Scientist: Which part of the target does the binder cover? The target is a RelE/ParE family toxin from a type II toxin-antitoxin system in Bacillota, though the sequence may be only one domain of it. The binder is a nanobody.

Target sequence: MKFQIELTERADRDLRNIFLYIALDLGSSKNAEKQVNRLWTAIHSLNELPERYRRYEKEPWYSRGIRIFPIDNYVALYIPYTEEQIVRIVMIMYSGRDISEQLNMV

Starting binder: QVQLVETGGGLVQAGGSLRLSCAASGNIFSNYDMGWFRQAPGKQRELVAAIIIEEPPAYADSVKGRFTISRDNTKGSVYLQMNSLKPEDTAVYYCAALGFAGWKGIKFYWGRGTQVTVSS

Modelled complex:
């Protein structure tokens, strides 16, 4: 059974900003493209068994169903909607960031 | 179907200026982030400047303060004003459209490139 992957406007912007950071600040367009493609591929793998990663334990995000998917040095925050068979990618951030703080900005 | 056509390259002396133009085809211009890349002989292609939907322009450190990217959504055009040019700016410059359309896939579209040569 396959779920549809849906990126929020924030998650879409996050991918663009990750590309720009690597391409401009680290000076490697090749590595930027590779990292973004790897992130894209990984988040789309959530089309199967999307409940396999742990839920974020702080409220109100736990009740909202936020889950944490580690990918390289990043985490993708997402919500599976099992009845609708949709996985919503809420944001993608460097793994060193405070998840609660970032979610409060949304 | 995105087509990108660069113009404005050429030979210029160090300290001079050039303005590159990039015409993007179709009605999809507003859905794409736009950027200028360059590739010098023997080096990999690198991002020089980008203009992101809803964000300020971004620049590589090597060109910050000297280059300015801009876009004209009415004409579907992106520009790179290059001032205080140095020999190390010599490269083929490519216009690019960066299609991060989340639910449709990630696509990068490239122009044919325009040669910029900066003589000492």
């Amino acid at each position: 059974m396959k779920f549809q992957i849906e990126l929020t406007e924030r998650a879409d912007r996050d991918l663009r900003n990750i590309f720009l950071y690597i391409a401009l600040d680290l000076g490697s367009s090749k590595n930027a493209e590779k990292q973004v493609n790897r992130l894209w591929t990984a988040i789309h793998s959530l089309n199967e068994l999307p409940e396999r990663y742990r839920r974020y334990e702080k409220e109100p995000w736990y009740s909202r169903g936020i889950r944490i998917f580690p990918i390289d040095n990043y985490v993708a925050l997402y919500i599976p909607y099992t009845e609708e068979q949709i996985v919503r990618i809420v944001m993608i951030m460097y793994s060193g960031r405070d998840i609660s703080e970032q979610l409060n900005m949304v | 179907q995105v087509q990108l056509v660069e113009t404005g390259g050429g030979l210029v002396q160090a300290g001079g200026s050039l303005r590159l133009s990039c015409a993007a085809s179709g009605n999809i211009f507003s859905n794409y982030d736009m950027g200028w890349f360059r590739q010098a002989p023997g080096k990999q292609r690198e991002l020089v400047a980008a203009i992101i939907i809803e964000e300020p322009p971004a620049y590589a450190d090597s060109v910050k303060g000297r280059f300015t990217i801009s876009r004209d959504n009415t004409k579907g055009s992106v520009y790179l004003q290059m001032n205080s040019l140095k020999p190390e700016d010599t490269a083929v410059y490519y216009c690019a459209a960066l299609g991060f359309a989340g639910w449709k896939g990630i696509k990068f579209y490239w122009g044919r490139g325009t040669q910029v040569t900066v003589s000492s």

Colleague: It covers a helical surface where greasy side chains (leucines, alanines, a phenylalanine and a tryptophan) lie among charged ones. Numbers run sequentially along each chain as shown, so they may differ from antibody numbering schemes.

In the starting model, the binder's Asp33, in CDR1, forms a salt bridge with the target's Arg16. Ile52, in CDR2, rests against the target's Leu20. In CDR3, Phe100 covers Leu15 and Arg16, Ile106 sits on Val36, and Phe108 meets Phe19 and Glu33. The framework adds Phe37 against Ser29, and Leu47 against Ala23 and Leu24.

Scientist: How is the effect of a substitution judged?

Colleague: A model predicts the structure of each complex, and the effects come from comparing how good the interfaces look in those predictions. Structures and outcomes alike are computed, and nothing here has been measured. Each round starts from the parent, the best design so far.

Scientist: The first round is D33N/Y59L. What do those two residues do in the parent?

Colleague: Asp33 holds the salt bridge to the target's Arg16, while Tyr59, in CDR2, only grazes the target's Leu24. The pair is predicted to be severely damaging, so the parent stays. The variant isn't placed reliably, so its new contacts can't be read. Asparagine is close to aspartate in size but has no charge, so losing the salt bridge may contribute. Y59L could share the blame.

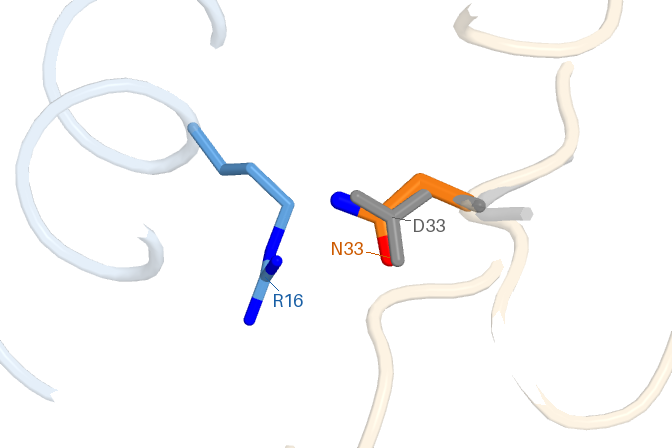
Close-up of D33N near the target's Arg16, with the variant laid onto the earlier design's pose; the old side chain is gray, the new one orange and the target's residue blue. In every panel, a dashed line is a polar contact in that particular model; some don't hold up in repeat predictions, and the text doesn't count them.

Scientist: Now Y59N/F100Y, which adds a hydroxyl to the CDR3 phenylalanine.

Colleague: Phe100 lies against the target's Leu15 and Arg16, and Tyr59 has only its light touch on Leu24. The modelled interface deteriorates, and the parent is kept. Again the prediction settles on no dependable arrangement. The added hydroxyl may sit poorly in a largely greasy spot, but this round can't separate it from Y59N.

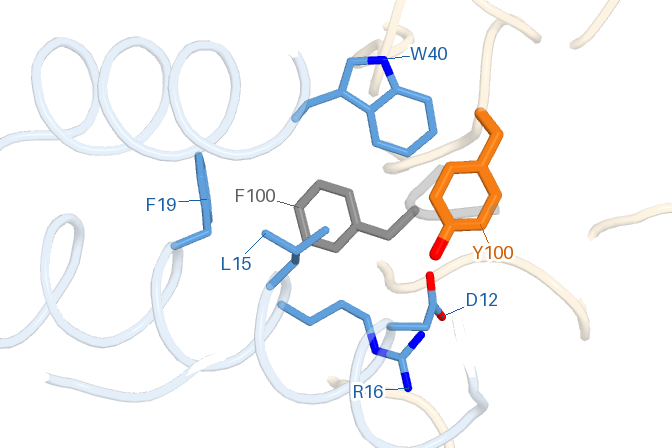
Close-up of F100Y, laid onto the earlier design's pose, with the target's Asp12, Leu15, Arg16, Phe19 and Trp40.

Scientist: Y59E/F100M keeps position 100 hydrophobic but gives up the ring. Does that work?

Colleague: The old contacts are the same: Phe100 on Leu15 and Arg16, Tyr59 brushing Leu24. This pair is also predicted to impair binding, and neither substitution is carried forward. The model gives no trustworthy view of the new contacts. Methionine is greasy but not aromatic, so the missing ring may matter, although Y59E brings in a negative charge at the same time.

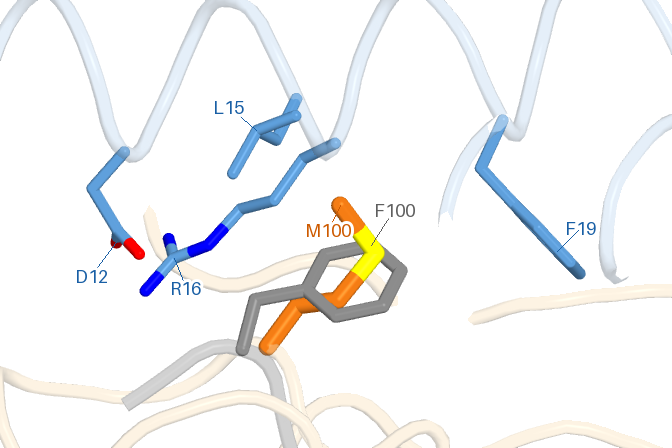
Close-up of F100M with the target's Asp12, Leu15, Arg16 and Phe19.

Scientist: Next is L98A/G102Q, both in CDR3.

Colleague: Leu98 makes slight contact with the target's Phe19, and Gly102 with Trp40 and His44. Together the substitutions are predicted to be advantageous, and both enter the parent. Yet Ala98 has no lasting contact with the target, and Gln102 makes only a light one with Trp40. These contacts don't explain the gain, and the round can't say which substitution brings it. In the new parent, Phe100 reaches Leu15, Val36 and Trp40.

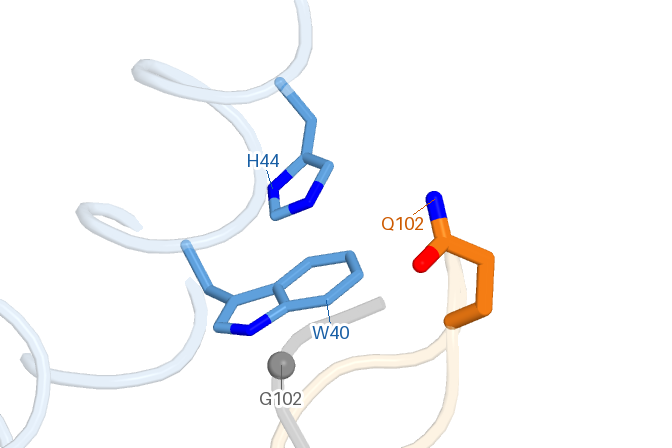
Close-up of G102Q with the target's Trp40 and His44, the old binder laid onto the new pose.

Scientist: With that parent, what about F100I/K104R? One swaps the ring for a branched aliphatic, and the other keeps the positive charge.

Colleague: Phe100 covers the target's Leu15, Val36 and Trp40, and Lys104 skims Trp40. The modelled interface deteriorates, so the parent is unchanged. Ile100 keeps only Trp40, while Arg104 touches Trp40 as lightly as the lysine did. Isoleucine is smaller than phenylalanine and probably covers less of this greasy patch, though the two substitutions were made together.

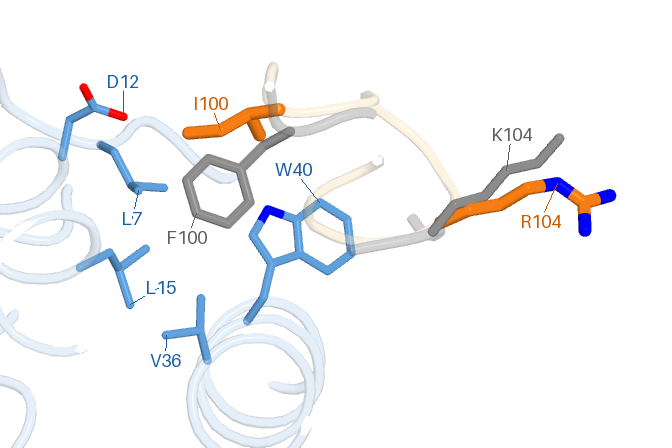
Close-up of F100I/K104R with the target's Leu7, Asp12, Leu15, Val36 and Trp40.

Scientist: D33Y comes alone. Could an aromatic ring replace the charge?

Colleague: Asp33 still has its salt bridge to the target's Arg16 here. The substitution is predicted to impair binding badly, and Asp33 stays. No dependable pose emerges for Tyr33. Tyrosine is much larger and lacks the negative charge, and either difference could be at fault.

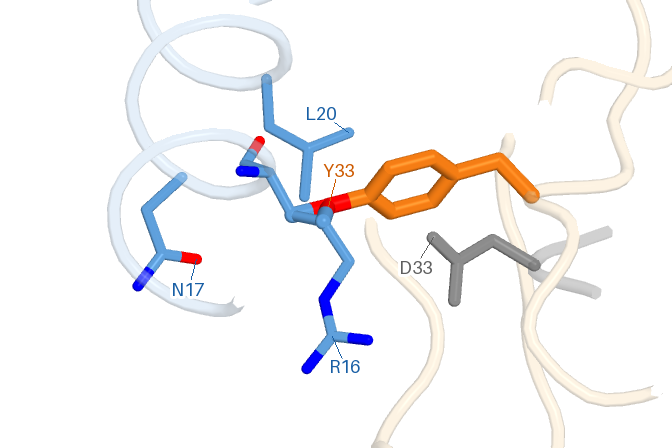
Close-up of D33Y with the target's Arg16, Asn17 and Leu20.

Scientist: And A50H/Y59L, both in CDR2?

Colleague: Ala50 lightly touches the target's Leu20, and Tyr59 does the same with Leu24. The pair is predicted to be highly damaging and is dropped. The new contacts can't be read with any confidence. Histidine is bulkier and more polar than alanine, which may not suit a place beside a leucine, but Y59L could equally be responsible.

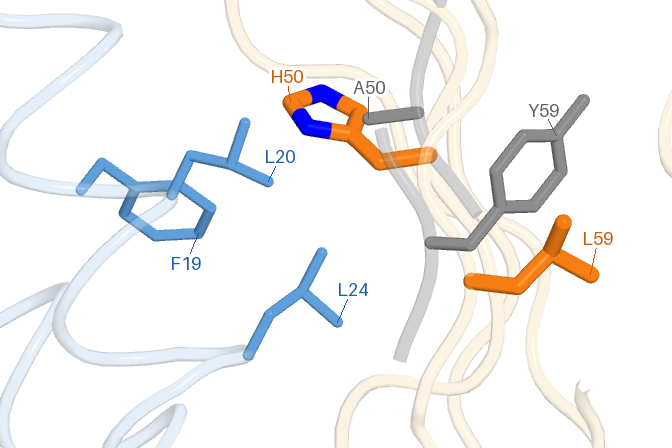
Close-up of A50H/Y59L with the target's Phe19, Leu20 and Leu24.

Scientist: I52W/A58I makes CDR2 larger and greasier at two positions. What does the model say?

Colleague: Ile52 rests on the target's Leu20, and Ala58 grazes Leu20 and Leu24. Even so, the modelled interface deteriorates, and the parent stands. On paper, the contacts grow: Trp52 reaches Arg16, Phe19 and Leu20, Ile58 sits on Leu20, Ile106 gains Trp40, and the backbone of Arg45 hydrogen-bonds to Ser29. The contact list therefore doesn't explain the loss. Perhaps the added bulk fits poorly.

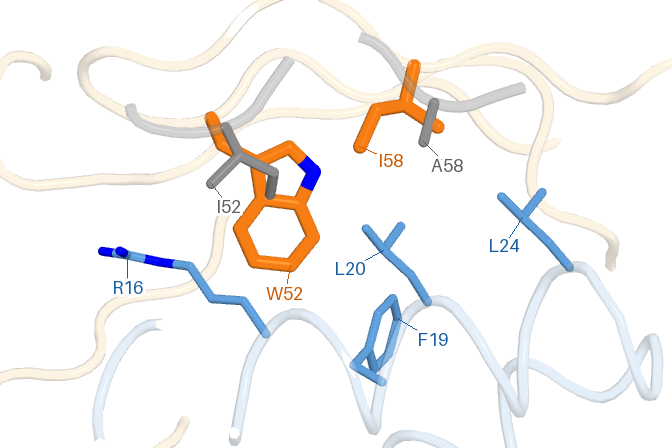
Close-up of I52W/A58I with the target's Arg16, Phe19, Leu20 and Leu24.

Scientist: W103D replaces a large aromatic in CDR3 with a small acid. Isn't that drastic?

Colleague: It looks so, but Trp103 has only slight contact with the target's Ile5 and Trp40. The substitution is predicted to improve binding, and Asp103 joins the parent. Asp103 itself has no steady contact with the target. Next to it, the backbone of Gln102 now hydrogen-bonds to the target's Trp40, which may account for part of the gain.

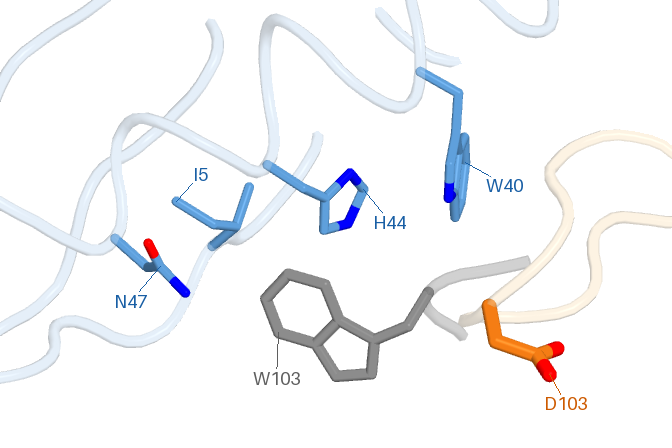
Close-up of W103D with the target's Ile5, Trp40, His44 and Asn47.

Scientist: Position 100 returns with F100Y/G105S.

Colleague: Phe100 covers the target's Leu15, Val36 and Trp40, and Gly105 brushes Asn37 and Trp40. The modelled interface deteriorates sharply, and the parent is retained. The new contacts can't be trusted. As in the earlier round with tyrosine here, the extra hydroxyl may be unwelcome among greasy neighbors. G105S clouds the reading this time.

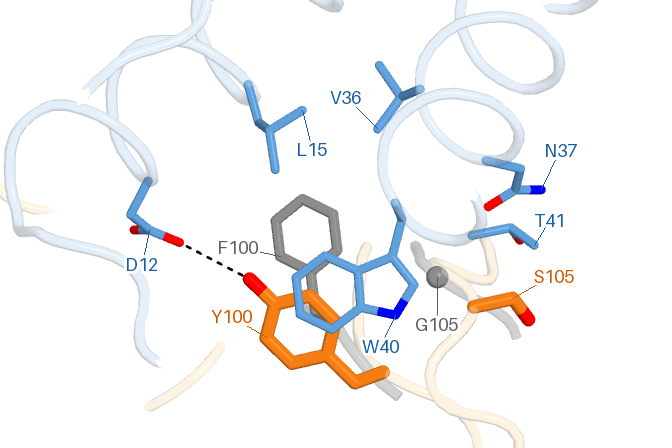
Close-up of F100Y/G105S with the target's Asp12, Leu15, Val36, Asn37, Trp40 and Thr41.

Scientist: What about two tyrosines, E55Y/G105Y?

Colleague: Glu55, in CDR2, forms a salt bridge with the target's Arg13, and Gly105 still only brushes Asn37 and Trp40. The pair is predicted to be damaging and isn't kept. Tyr55 does hydrogen-bond to Arg13 and Asn17, and Tyr105 touches Trp40 lightly. Elsewhere, the Gln102 backbone bond to Trp40 disappears, as does Ile106's contact with Phe19, while a few other contacts appear. Losing the charge pairing with Arg13 may hurt, but the two tyrosines can't be told apart.

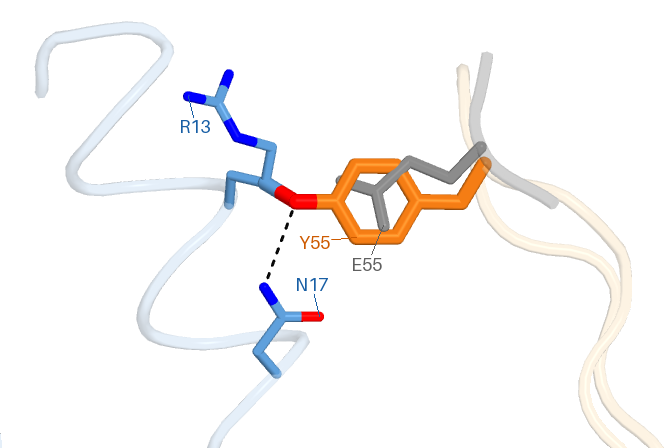
Close-up of E55Y with the target's Arg13 and Asn17.

Scientist: I106L only moves a branch point in the side chain. Is that enough to matter?

Colleague: Ile106 sits on the target's Phe19, and its backbone hydrogen-bonds to Asn37. The substitution is predicted to be advantageous, and Leu106 enters the parent. It keeps Phe19 and the backbone bond, and adds Glu33 and Val36. Size and greasiness barely change, so leucine's different shape probably lets it cover more of the surface.

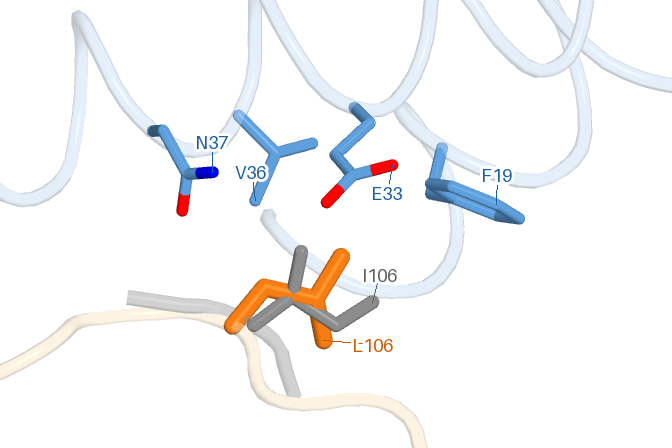
Close-up of I106L with the target's Phe19, Glu33, Val36 and Asn37.

Scientist: Now F100I on its own, with no partner to confuse matters.

Colleague: Phe100 spans the target's Leu15, Val36 and Trp40. Alone, the substitution is predicted to impair binding severely, and Phe100 stays. Ile100 still meets Leu15 and Trp40 but loses Val36. That fits the idea that a smaller side chain without a ring covers this patch less well.

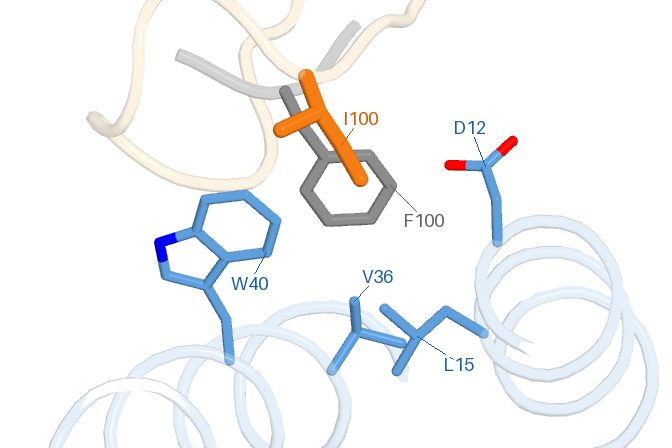
Close-up of F100I with the target's Asp12, Leu15, Val36 and Trp40.

Scientist: L106Q tests whether position 106 accepts a polar side chain.

Colleague: Leu106 rests on the target's Phe19, Glu33 and Val36, with its backbone bonded to Asn37. The modelled interface worsens greatly, so leucine remains. Gln106 keeps Phe19 and the backbone bond but loses Glu33 and Val36. Glutamine is similar in size to leucine, so its polarity is the likelier problem.

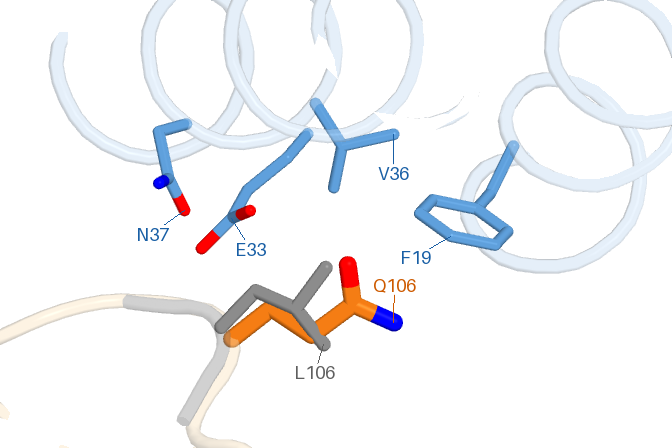
Close-up of L106Q with the target's Phe19, Glu33, Val36 and Asn37.

Scientist: D33I/I52V gives up the aspartate's charge again, this time for an aliphatic, and trims position 52.

Colleague: Asp33 has its salt bridge to the target's Arg16, and Ile52 sits on Leu20. The pair is predicted to improve binding, and both substitutions are carried forward. Ile33 lies against Arg16, Phe19 and Leu20, while Val52 moves to Arg16. Glu55 now forms a salt bridge with Arg16, and Leu106 gives up Glu33. One reading is that greasy contact replaces the lost charge at 33 while Glu55 takes over the pairing with Arg16. How much each substitution contributes is unknown.

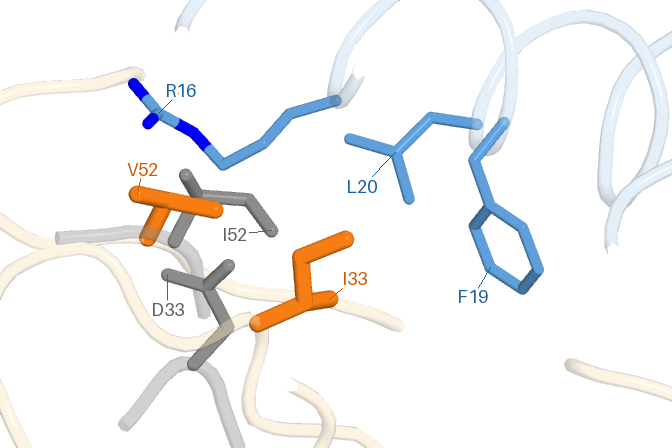
Close-up of D33I/I52V with the target's Arg16, Phe19 and Leu20.

Scientist: On this parent, how does I53P/F100I fare?

Colleague: Ile53, in CDR2, has no steady contact with the target, whereas Phe100 covers Leu15, Val36 and Trp40. The pair is predicted to be strongly damaging and is rejected. Pro53 grazes Arg16, and Ile100 has only light contact with Asp12, Leu15, Val36 and Trp40. The Glu55 salt bridge and the Gln102 backbone bond are both lost. The weaker cover at 100 matches the round where F100I stood alone, but proline's rigidity may add to the harm.

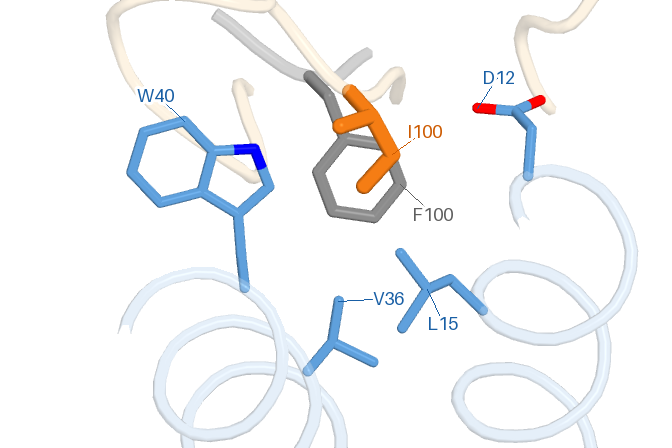
Close-up of F100I with the target's Asp12, Leu15, Val36 and Trp40.

Scientist: I33T probes the new isoleucine directly. What happens?

Colleague: Ile33 touches the target's Arg16, Phe19 and Leu20. The substitution is predicted to impair binding, so Ile33 stays. Thr33 only skims Arg16. Leu47 gains a backbone bond to Ser29 and Leu106 regains Glu33, but the Gln102 backbone bond goes. Threonine is smaller and more polar, which probably explains the lost greasy contact.

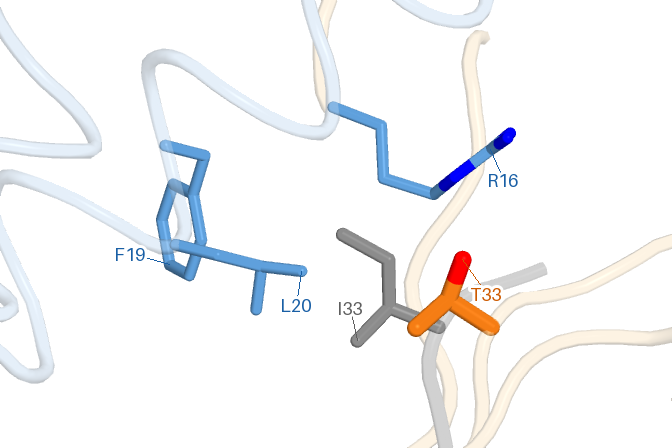
Close-up of I33T with the target's Arg16, Phe19 and Leu20.

Scientist: And A58R, a long charged side chain at the edge of CDR2?

Colleague: Ala58 makes slight contact with the target's Leu24. The substitution is predicted to be tolerated, with the interface about as good as before, so the parent remains unchanged. Arg58 hydrogen-bonds to Asn17 and rests on Leu20, but the Gln102 backbone bond to Trp40 disappears. Gain and loss may roughly cancel.

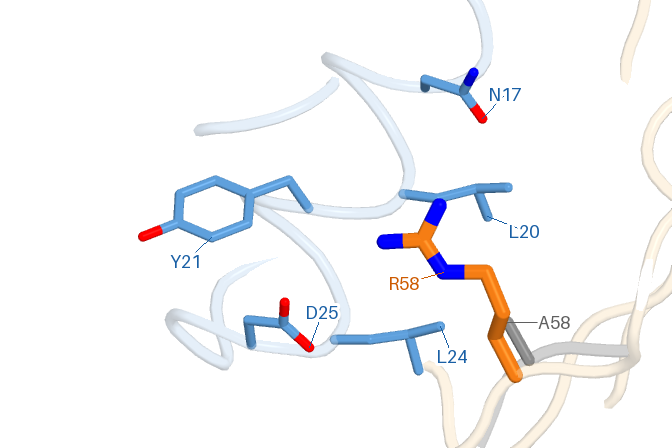
Close-up of A58R with the target's Asn17, Leu20, Tyr21, Leu24 and Asp25.

Scientist: So which design ends up best?

Colleague: The parent from the D33I/I52V round, which also carries L98A, G102Q, W103D and I106L. Its modelled interface is predicted with confidence and is far better than the starting one. Whether it really binds is unknown.

Final binder: QVQLVETGGGLVQAGGSLRLSCAASGNIFSNYIMGWFRQAPGKQRELVAAIVIEEPPAYADSVKGRFTISRDNTKGSVYLQMNSLKPEDTAVYYCAAAGFAQDKGLKFYWGRGTQVTVSS

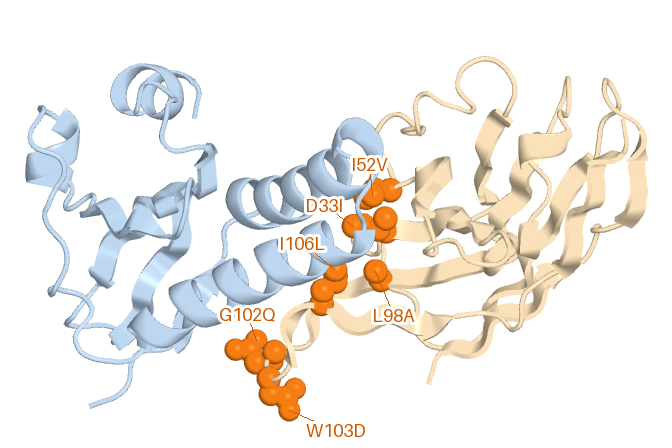
The whole final complex, with the target pale blue, the binder pale orange and the side chains that differ from the start shown as orange spheres.

Scientist: What does this target want from a binder, then?

Colleague: The predictions favor a large aromatic at 100, over the target's Leu15, Val36 and Trp40. Phenylalanine beats isoleucine even when tested alone; tyrosine and methionine also did worse, but only alongside other substitutions. At 106 they favor a greasy side chain, with leucine ahead of isoleucine and well ahead of glutamine.

Position 33 depends on its surroundings. Aspartate can pair with the target's Arg16, yet isoleucine did better when I52V came with it. Tyrosine in the earlier parent and threonine in the later one were both worse. At 52, valine belongs to the best design and tryptophan to a poorer one, but neither was tested alone.

Scientist: And the charged and outer positions?

Colleague: Keeping an acid at 55 looks sensible, since it can pair with the target's Arg13 or Arg16, though its replacement was only tried together with G105Y. At 103, a small acid is favored over tryptophan, and at 58 arginine brings no clear gain over alanine. No change at 59 appeared in a better design, but each had a partner, so that remains a caution.

Above all, avoid shrinking the aromatic at 100 or putting a polar side chain at 106. And don't judge by contacts alone: I52W/A58I added several and was still predicted to be worse.